# Designing a minibinder for a bacterial ankyrin repeat protein

The target is an ankyrin repeat domain-containing protein from bacteria.

Target sequence: MASKRVTRAHLKLAVENEQWDLLDRLLEVDRTHMNDPSYFTDTWGEWWGLLMECIRRDREDGVRILLKHGADRNMGNLGDCIPESPLEAAAEKKEILALLKNEKASEYRRKTDPPLPEPNAGDQRVNGQGQIAEETGLLFQMEGLE

Starting binder sequence: PTKEEVKKRMNEVLESDDPAEMLRFVRLVASQIKSGEPLLSKNKIQLLKYKVKPYADDGNPELAEALKGLN

Here is the predicted structure of the unmutated complex.
């Protein structure tokens, strides 16, 4: 029962600050706002979401995380101006282009987590160790980081 | 409401994650469509649909029903 929600602001800051491990943790908690199309805008009145921002910044880790959590890989910029698809934005970015074309779920392993043992298929939250994310999942709150 | 007011509220909705604001604005735009005089362009109405859909899908039946009015 996680009544605490991850807001647009939490996800936007994680992407703007390129805090990929944080982004991954936030999306494990709450994906409600992941496909919001209006995180970023320009003076031309176009709007785009988190995936397009990671593509435009050429940040493969951000793309991997968003695709891992089920981001809409077809959502480009929106508005009254010339549309650009994720594939078009990634045309000269071979690694990201390959991720966008891959139909299987993307992988991302946080740099701060220990490597998982290959035979361990379980979630580390099982057996009372769970809720580390819930207990510390408020680390991204401004007050909770203290 | 004027075109400028609707454009300003559209931008406020786009920068928000508050479903109550979305619902009020979606209902306004839907009523304008029904009356045949929407103040938002077709592309902006499509953007509004994409903005609202994740929140409607996250268990907000009023918003999901209102979204149908944007056709």
């Amino acid at each position: 029962m996680a009544s605490k929600r991850v807001t647009r602001a939490h996800l936007k800051l994680a992407v703007e600050n390129e805090q990929w491990d944080l982004l991954d943790r936030l999306l494990e908690v709450d994906r409600t706002h992941m496909n919001d199309p209006s995180y970023f805008t320009d003076t031309w009145g176009e709007w785009w979401g988190l995936l397009m921002e990671c593509i435009r910044r050429d940040r493969e880790d951000g793309v991997r995380i968003l695709l891992k959590h089920g981001a809409d890989r077809n959502m480009g910029n929106l508005g009254d101006c010339i549309p650009e698809s994720p594939l078009e934005a990634a045309a000269e970015k071979k690694e990201i282009l390959a991720l966008l074309k891959n139909e299987k779920a993307s992988e991302y392993r946080r740099k701060t987590d220990p490597p998982l043992p290959e035979p361990n298929a379980g979630d580390q939250r099982v057996n009372g160790q769970g809720q580390i994310a819930e207990e510390t999942g408020l680390l991204f709150q401004m007050e909770g980081l203290e | 409401p004027t075109k400028e007011e609707v454009k300003k509220r559209m931008n406020e909705v786009l920068e928000s994650d508050d479903p109550a604001e979305m619902l009020r604005f979606v209902r306004l735009v839907a009523s304008q469509i029904k009356s045949g005089e929407p103040l938002l362009s077709k592309n902006k109405i499509q953007l509004l649909k994409y903005k609202v859909k994740p929140y409607a899908d996250d268990g907000n039946p009023e918003l999901a029903e209102a979204l149908k009015g944007l056709n």

All structures and outcomes here are computed predictions, and none has been checked by experiment.

## 1. N11V and Y55K

What is the predicted effect of the binder mutations N11V and Y55K on binding? Strongly negative. In the starting design, Y55 on helix 3 rests against target H33 and hydrogen-bonds to H33 and D36, while binder N11 only grazes target W47. The candidate cannot be placed confidently on the target, and neither mutation can be blamed alone. The starting design remains the template, the best design so far, from which each candidate is made.

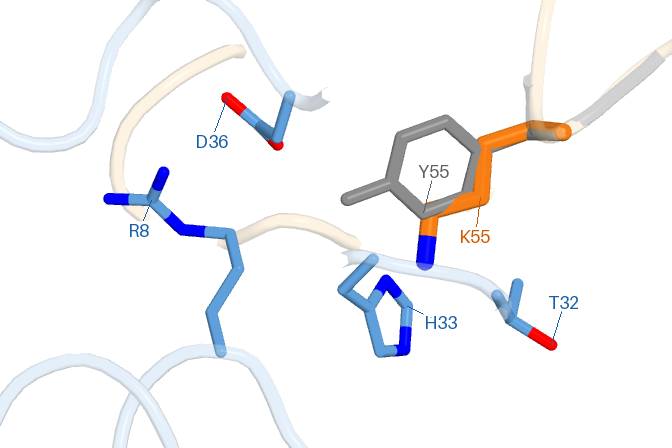
Y55K overlaid on the template's pose, with the old side chain gray, the new one orange, and target R8, T32, H33 and D36 blue. Here and below, any dashes link polar atoms that lie close in one sampled model; the text counts only contacts that most of the models share.

## 2. D17Y and Y55R

Would D17Y with Y55R tighten or loosen the modelled grip? Loosen it greatly, so the template stays. Binder D17, in a loop, normally leans on target R8, but this candidate has no reliable pose. Removing an acid beside that arginine could hurt, as could taking the aromatic ring away from target H33.

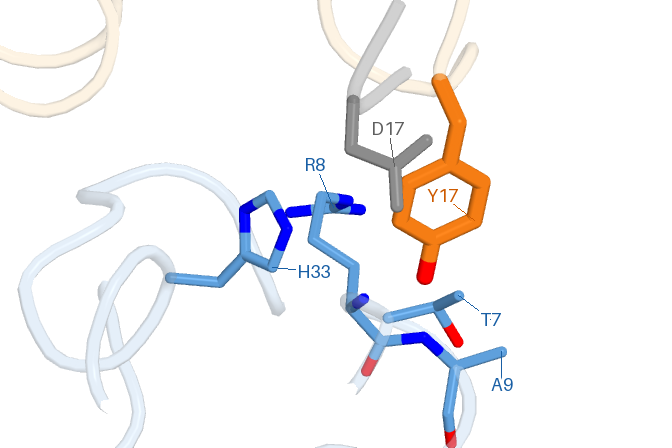
D17Y overlaid on the template's pose, near target T7, R8, A9 and H33.

## 3. L14F

Should we expect L14F to boost binding? No, expect a steep decline, and the template keeps L14. This helix 1 leucine packs against target S38 and W47, and its backbone hydrogen-bonds to S38. Phenylalanine keeps the packing partners but bonds to target R8 instead, while binder Y55 loses its hydrogen bond to target H33. The larger ring may disturb the surrounding fit.

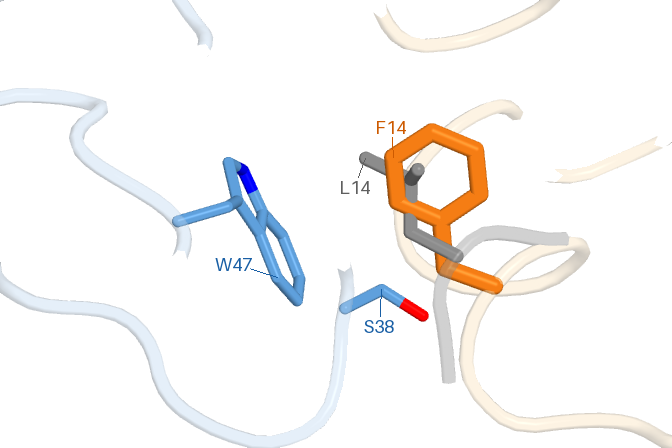
L14F beside target S38 and W47.

## 4. E15A and E37K

Do E15A and E37K make the binder less effective? No, it is predicted to be more effective, and both enter the template. Binder A15 keeps the backbone hydrogen bond to target R8 but gives up the glutamate's packing against target W47. Binder position 37 has no lasting contact in either form. A small neutral residue may suit the edge of the tryptophan better than a charged one, though this pair cannot establish that.

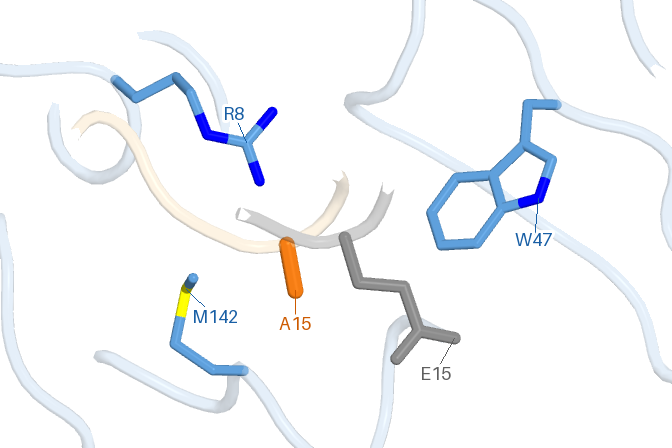
E15A with target R8, W47 and M142.

## 5. L14W and S41D

What effect are L14W and S41D expected to have on binding? A very negative one, and both are dropped. In the template, loop residue S41 hydrogen-bonds to target D80. Aspartate could repel that acid, and tryptophan could crowd target S38 and W47, but without a dependable pose both ideas remain inferences.

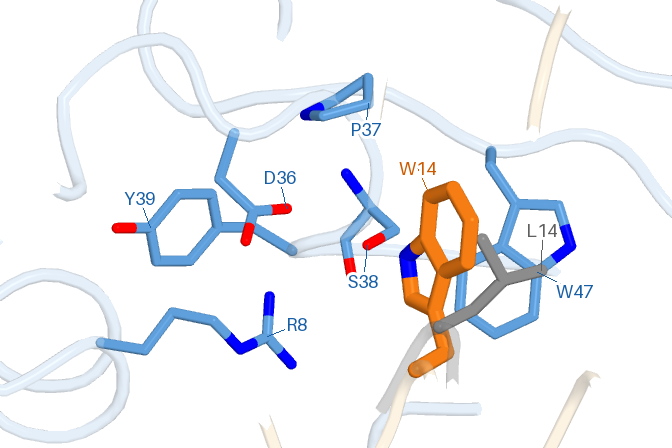
L14W overlaid on the template's pose, near target P37, S38, Y39 and W47.

## 6. N11H and L14Y

Would N11H and L14Y strengthen or weaken the predicted hold? Weaken it sharply, leaving the template unchanged. Both mutations put rings on the part of helix 1 that meets target W47, and the candidate finds no convincing placement. The result fits the idea that binder position 14 has little room for an aromatic residue, although histidine may contribute.

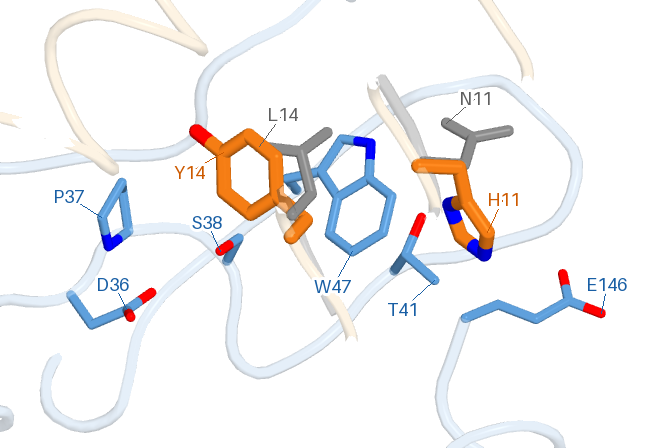
L14Y and N11H overlaid on the template's pose, near target P37, S38, T41 and W47.

## 7. D18S and K51L

Is a boost likely from D18S and K51L? No, a large decline is predicted, and neither is kept. Binder D18 has no regular target partner, whereas K51 on helix 3 forms a salt bridge with target D36, hydrogen-bonds to S38 and lies against P37. Leucine can supply neither polar interaction, which plausibly explains why the candidate's pose becomes uncertain.

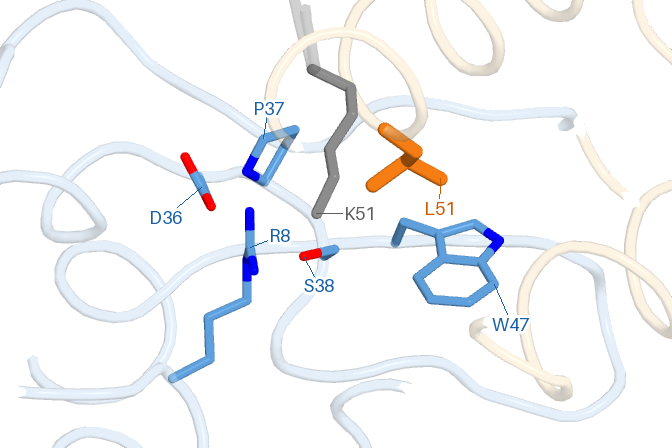
K51L with target R8, D36, P37, S38 and W47.

## 8. K3A

Does K3A render the binder less effective? Yes, predicted binding is weaker, so K3 stays. Neither lysine nor alanine at this helix 1 position touches the target consistently. The contacts do not explain the result.

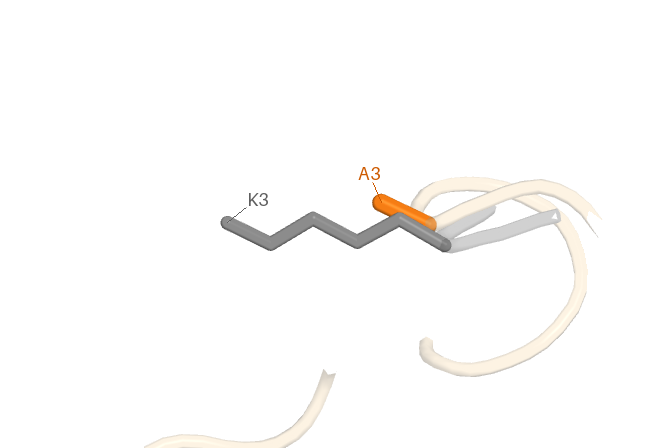
K3A, with no target residue close enough to be drawn.

## 9. P54I

What is the computed effect of P54I on binding? Positive, and this candidate becomes the template. Proline only brushes target T32, whereas isoleucine packs against T32, H33 and D36. The pose shifts: binder N43 gains a hydrogen bond to the backbone of target G79, binder D17 eases away from target R8, and binder Y55 loses its hydrogen bond to target D36. The added packing probably outweighs these losses, and replacing proline, which lacks a backbone NH, may also steady helix 3.

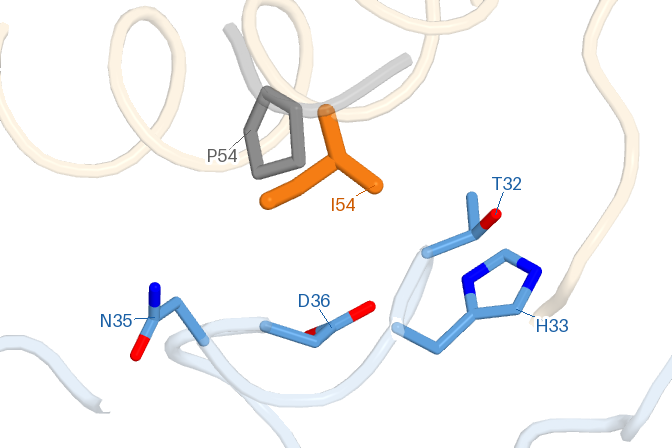
P54I beside target T32, H33, N35 and D36.

## 10. D17Y and K51Y

Would D17Y and K51Y tighten or loosen the grip? The prediction is a much looser one, so both are discarded. Binder D17 now hardly reaches target R8, but binder K51 still engages target D36, P37 and S38. No trustworthy pose emerges. Tyrosine cannot replace the salt bridge, making K51Y a reasonable suspect, though D17Y also appears in candidate 2.

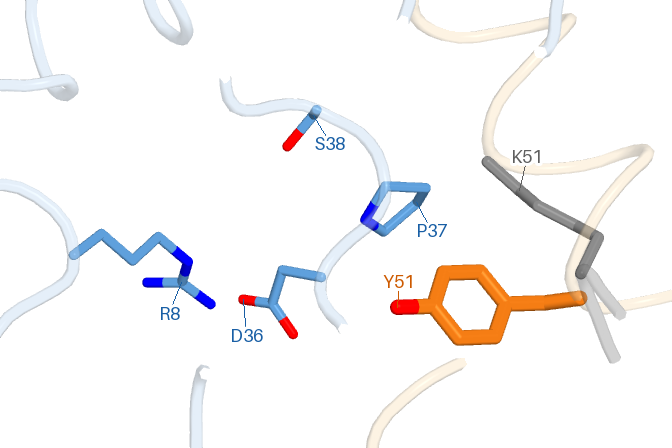
K51Y with target R8, D36, P37 and S38.

## 11. L14Y and Y55N

Should we expect better binding from L14Y and Y55N? No, expect a severe drop, and the template stands. These mutations alter two separate packing sites, binder L14 against target S38 and W47, and binder Y55 against target H33. The candidate's placement is too uncertain to show which change matters more.

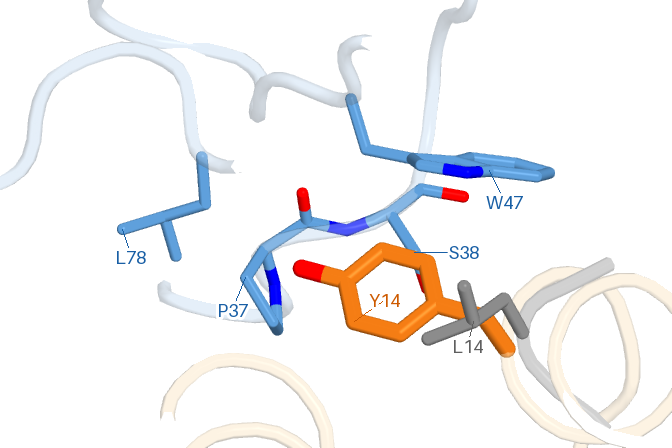
L14Y overlaid on the template's pose, near target P37, S38, W47 and L78.

## 12. N43I and Y55F

Do N43I and Y55F leave the binder less effective? Yes, by prediction, and neither is carried forward. Binder I43 touches target G79 but lacks asparagine's hydrogen bond, while binder F55 still rests on target H33. In the shifted pose, binder S41 loses its hydrogen bond to target D80 and binder K44 its packing there. A new salt bridge from binder D17 to target R8 apparently fails to compensate, perhaps because D17 also nears the target's acidic D36.

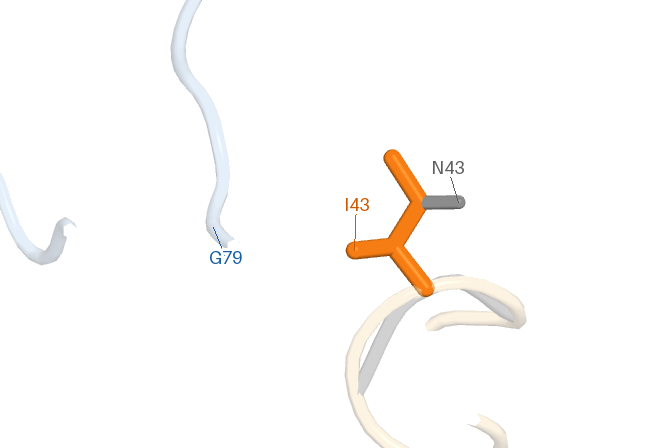
N43I beside target G79, with the old binder overlaid on the new pose.

## 13. L47W

What is the modelled effect of L47W on binding? Negative, so leucine is retained. Binder L47 on helix 3 nestles among target P37, W47 and L78. Its replacement reaches only target L78 and G79, and the binder shifts, losing its hydrogen bonds to target G79 and D80. The bulky ring seems unable to settle into the hydrophobic patch as leucine does.

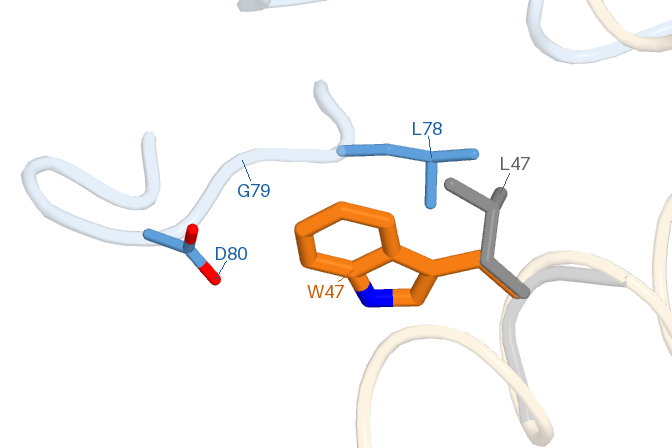
Binder L47W near target L78, G79 and D80, with the old binder overlaid on the new pose.

## 14. I54F and Y55F

Would I54F with Y55F firm up or relax the predicted hold? Relax it considerably, and the template is unchanged. Binder F54 keeps target T32 and H33 but loses D36, while binder F55 leaves target H33 and only skims D36. Binder Y50 also stops packing against target P37. Since F55 keeps its histidine contact in candidate 12, the neighbouring ring may be displacing it here.

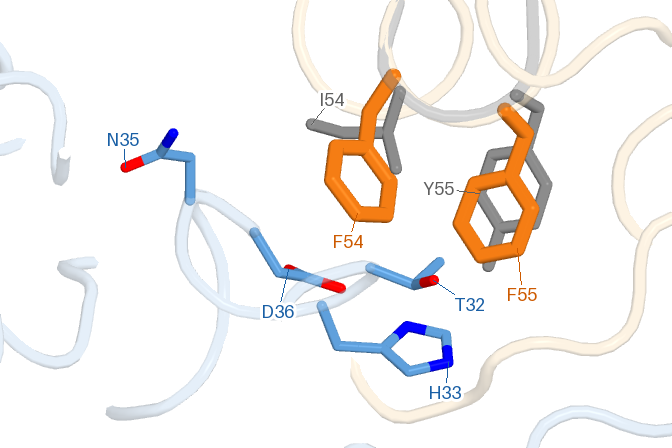
I54F and Y55F with target T32, H33, N35 and D36.

## 15. L14K

Can we expect L14K to boost binding? No, a large decline is expected, and L14 stays. Lysine preserves the backbone hydrogen bond to target S38 and the packing against S38 and W47. Elsewhere, binder D17 gains contacts, but binder N11, N43 and I54 lose interactions with target W47, G79 and T32, respectively. Touching the same partners need not be equally favorable: a charge is probably costly in a spot that suits leucine.

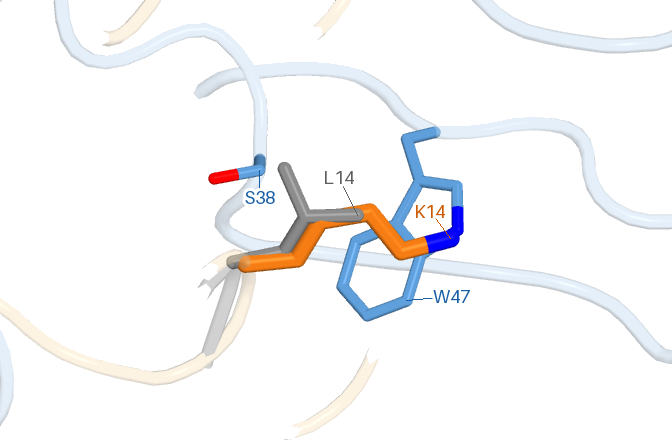
L14K beside target S38 and W47, with the old binder overlaid on the new pose.

## 16. A15E and L47W

Do A15E and L47W make the binder less effective? Yes, far less in the prediction, so neither is adopted. The new tryptophan again misses target P37 and W47, and the pose shifts. Binder E15 regains its packing against target W47, but the backbone hydrogen bond to target R8 disappears. The decline exceeds that of L47W alone, which supports alanine at position 15 as a contributor to the gain in candidate 4.

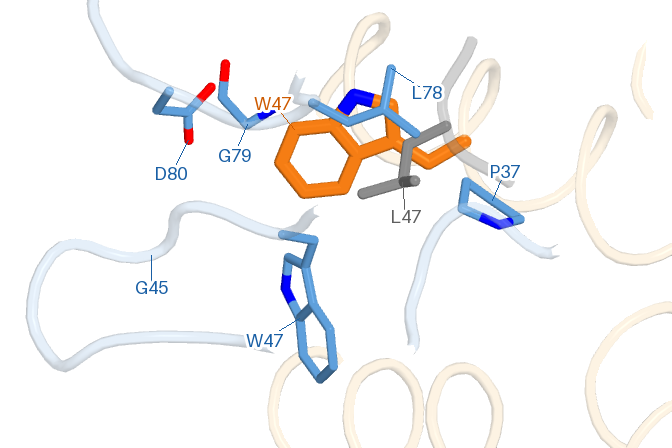
Binder L47W among target P37, W47, L78, G79 and D80.

## 17. L47F

What effect is L47F predicted to have on binding? A strongly negative one, and the template keeps leucine. Phenylalanine contacts target P37 and L78 but loses target W47. The binder moves, breaking the hydrogen bonds from its L14, S41 and N43 to target S38, D80 and G79, respectively. Phenylalanine is smaller than tryptophan yet fares worse, so shape probably matters here as well as volume.

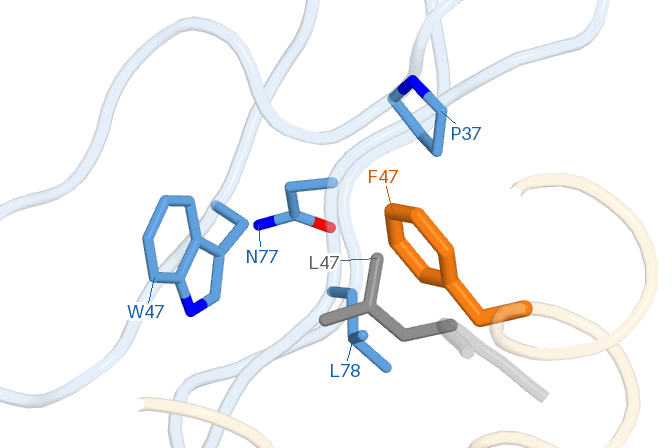
Binder L47F with target P37, W47, N77 and L78.

## 18. L47R and I54Y

Would L47R and I54Y tighten or loosen the computed grip? Loosen it drastically, and both are set aside. With no credible pose, only the template's contacts offer clues. Arginine would bring a charge into the hydrophobic patch of target P37, W47 and L78, and tyrosine may be too large for isoleucine's place beside target T32, H33 and D36.

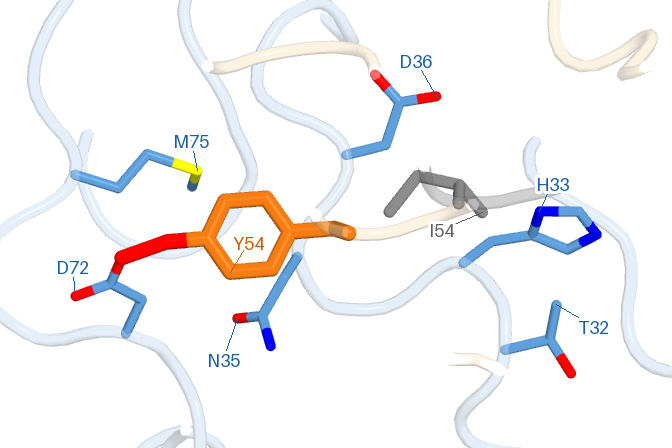
I54Y near target T32, H33, N35 and D36.

## 19. S16G and Q46E

Should we expect S16G and Q46E to boost binding? Yes, a boost is predicted, and both are kept. Binder S16 scarcely meets target R8, whereas G16 hydrogen-bonds to it through the backbone. Binder D17 packs against that arginine again, although binder N43 loses its hydrogen bond to target G79. Glycine's flexibility may let the loop turn toward R8. Binder position 46 makes no persistent contact before or after, but a contribution from Q46E cannot be excluded.

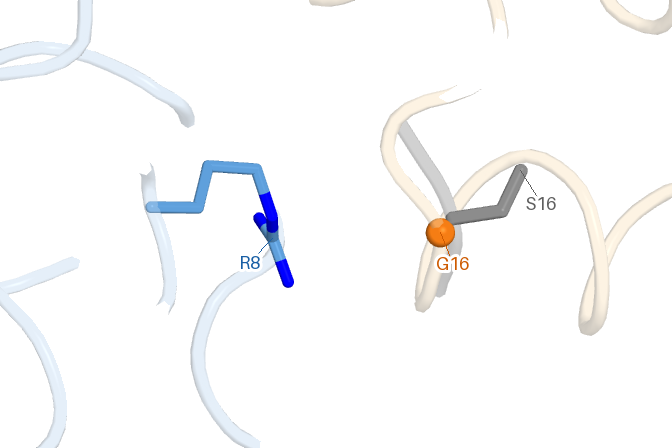
S16G beside target R8.

## What this target wants from a binder

Candidate 19 is the best design overall, carrying E15A, S16G, E37K, Q46E and P54I. It is predicted to bind far better than the starting design, and its interface is modelled with confidence.

Final binder sequence: PTKEEVKKRMNEVLAGDDPAEMLRFVRLVASQIKSGKPLLSKNKIELLKYKVKIYADDGNPELAEALKGLN

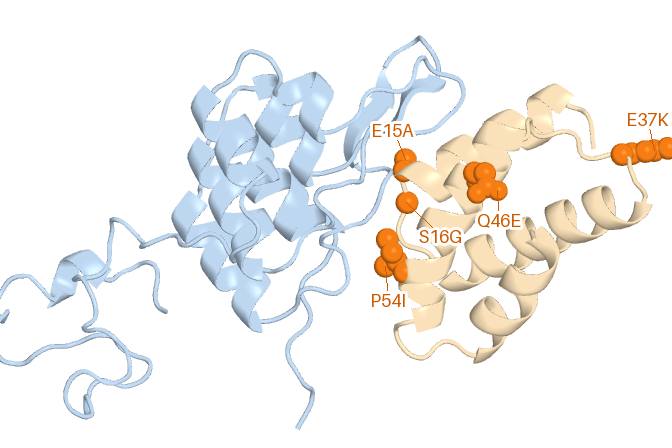
The final complex, with the target pale blue, the binder pale orange and the side chains that differ from the start as orange spheres.

The predictions favor branched aliphatic side chains at three binder positions: L14 against target S38 and W47, L47 among target P37, W47 and L78, and I54 against target T32, N35 and D36. Single mutations support each choice. They also favor small residues at binder positions 15 and 16, where the backbone hydrogen-bonds to target R8, although both changes arrive with a second mutation.

Around this core, the favored design keeps a positive K51 for target D36 and S38, an aromatic Y55 for target H33, and polar S41 and N43 beside target D80. Evidence for these comes only from paired mutations. Binder Y50 packs against target P37 and L78, and binder D58 forms a salt bridge with target R5, but neither is varied.

The predictions disfavor aromatic rings at binder positions 14 and 47 and lysine at 14. With less certainty, they also argue against arginine at 47, a ring at 54, an acid at 15 or 41, and replacing K51 or Y55.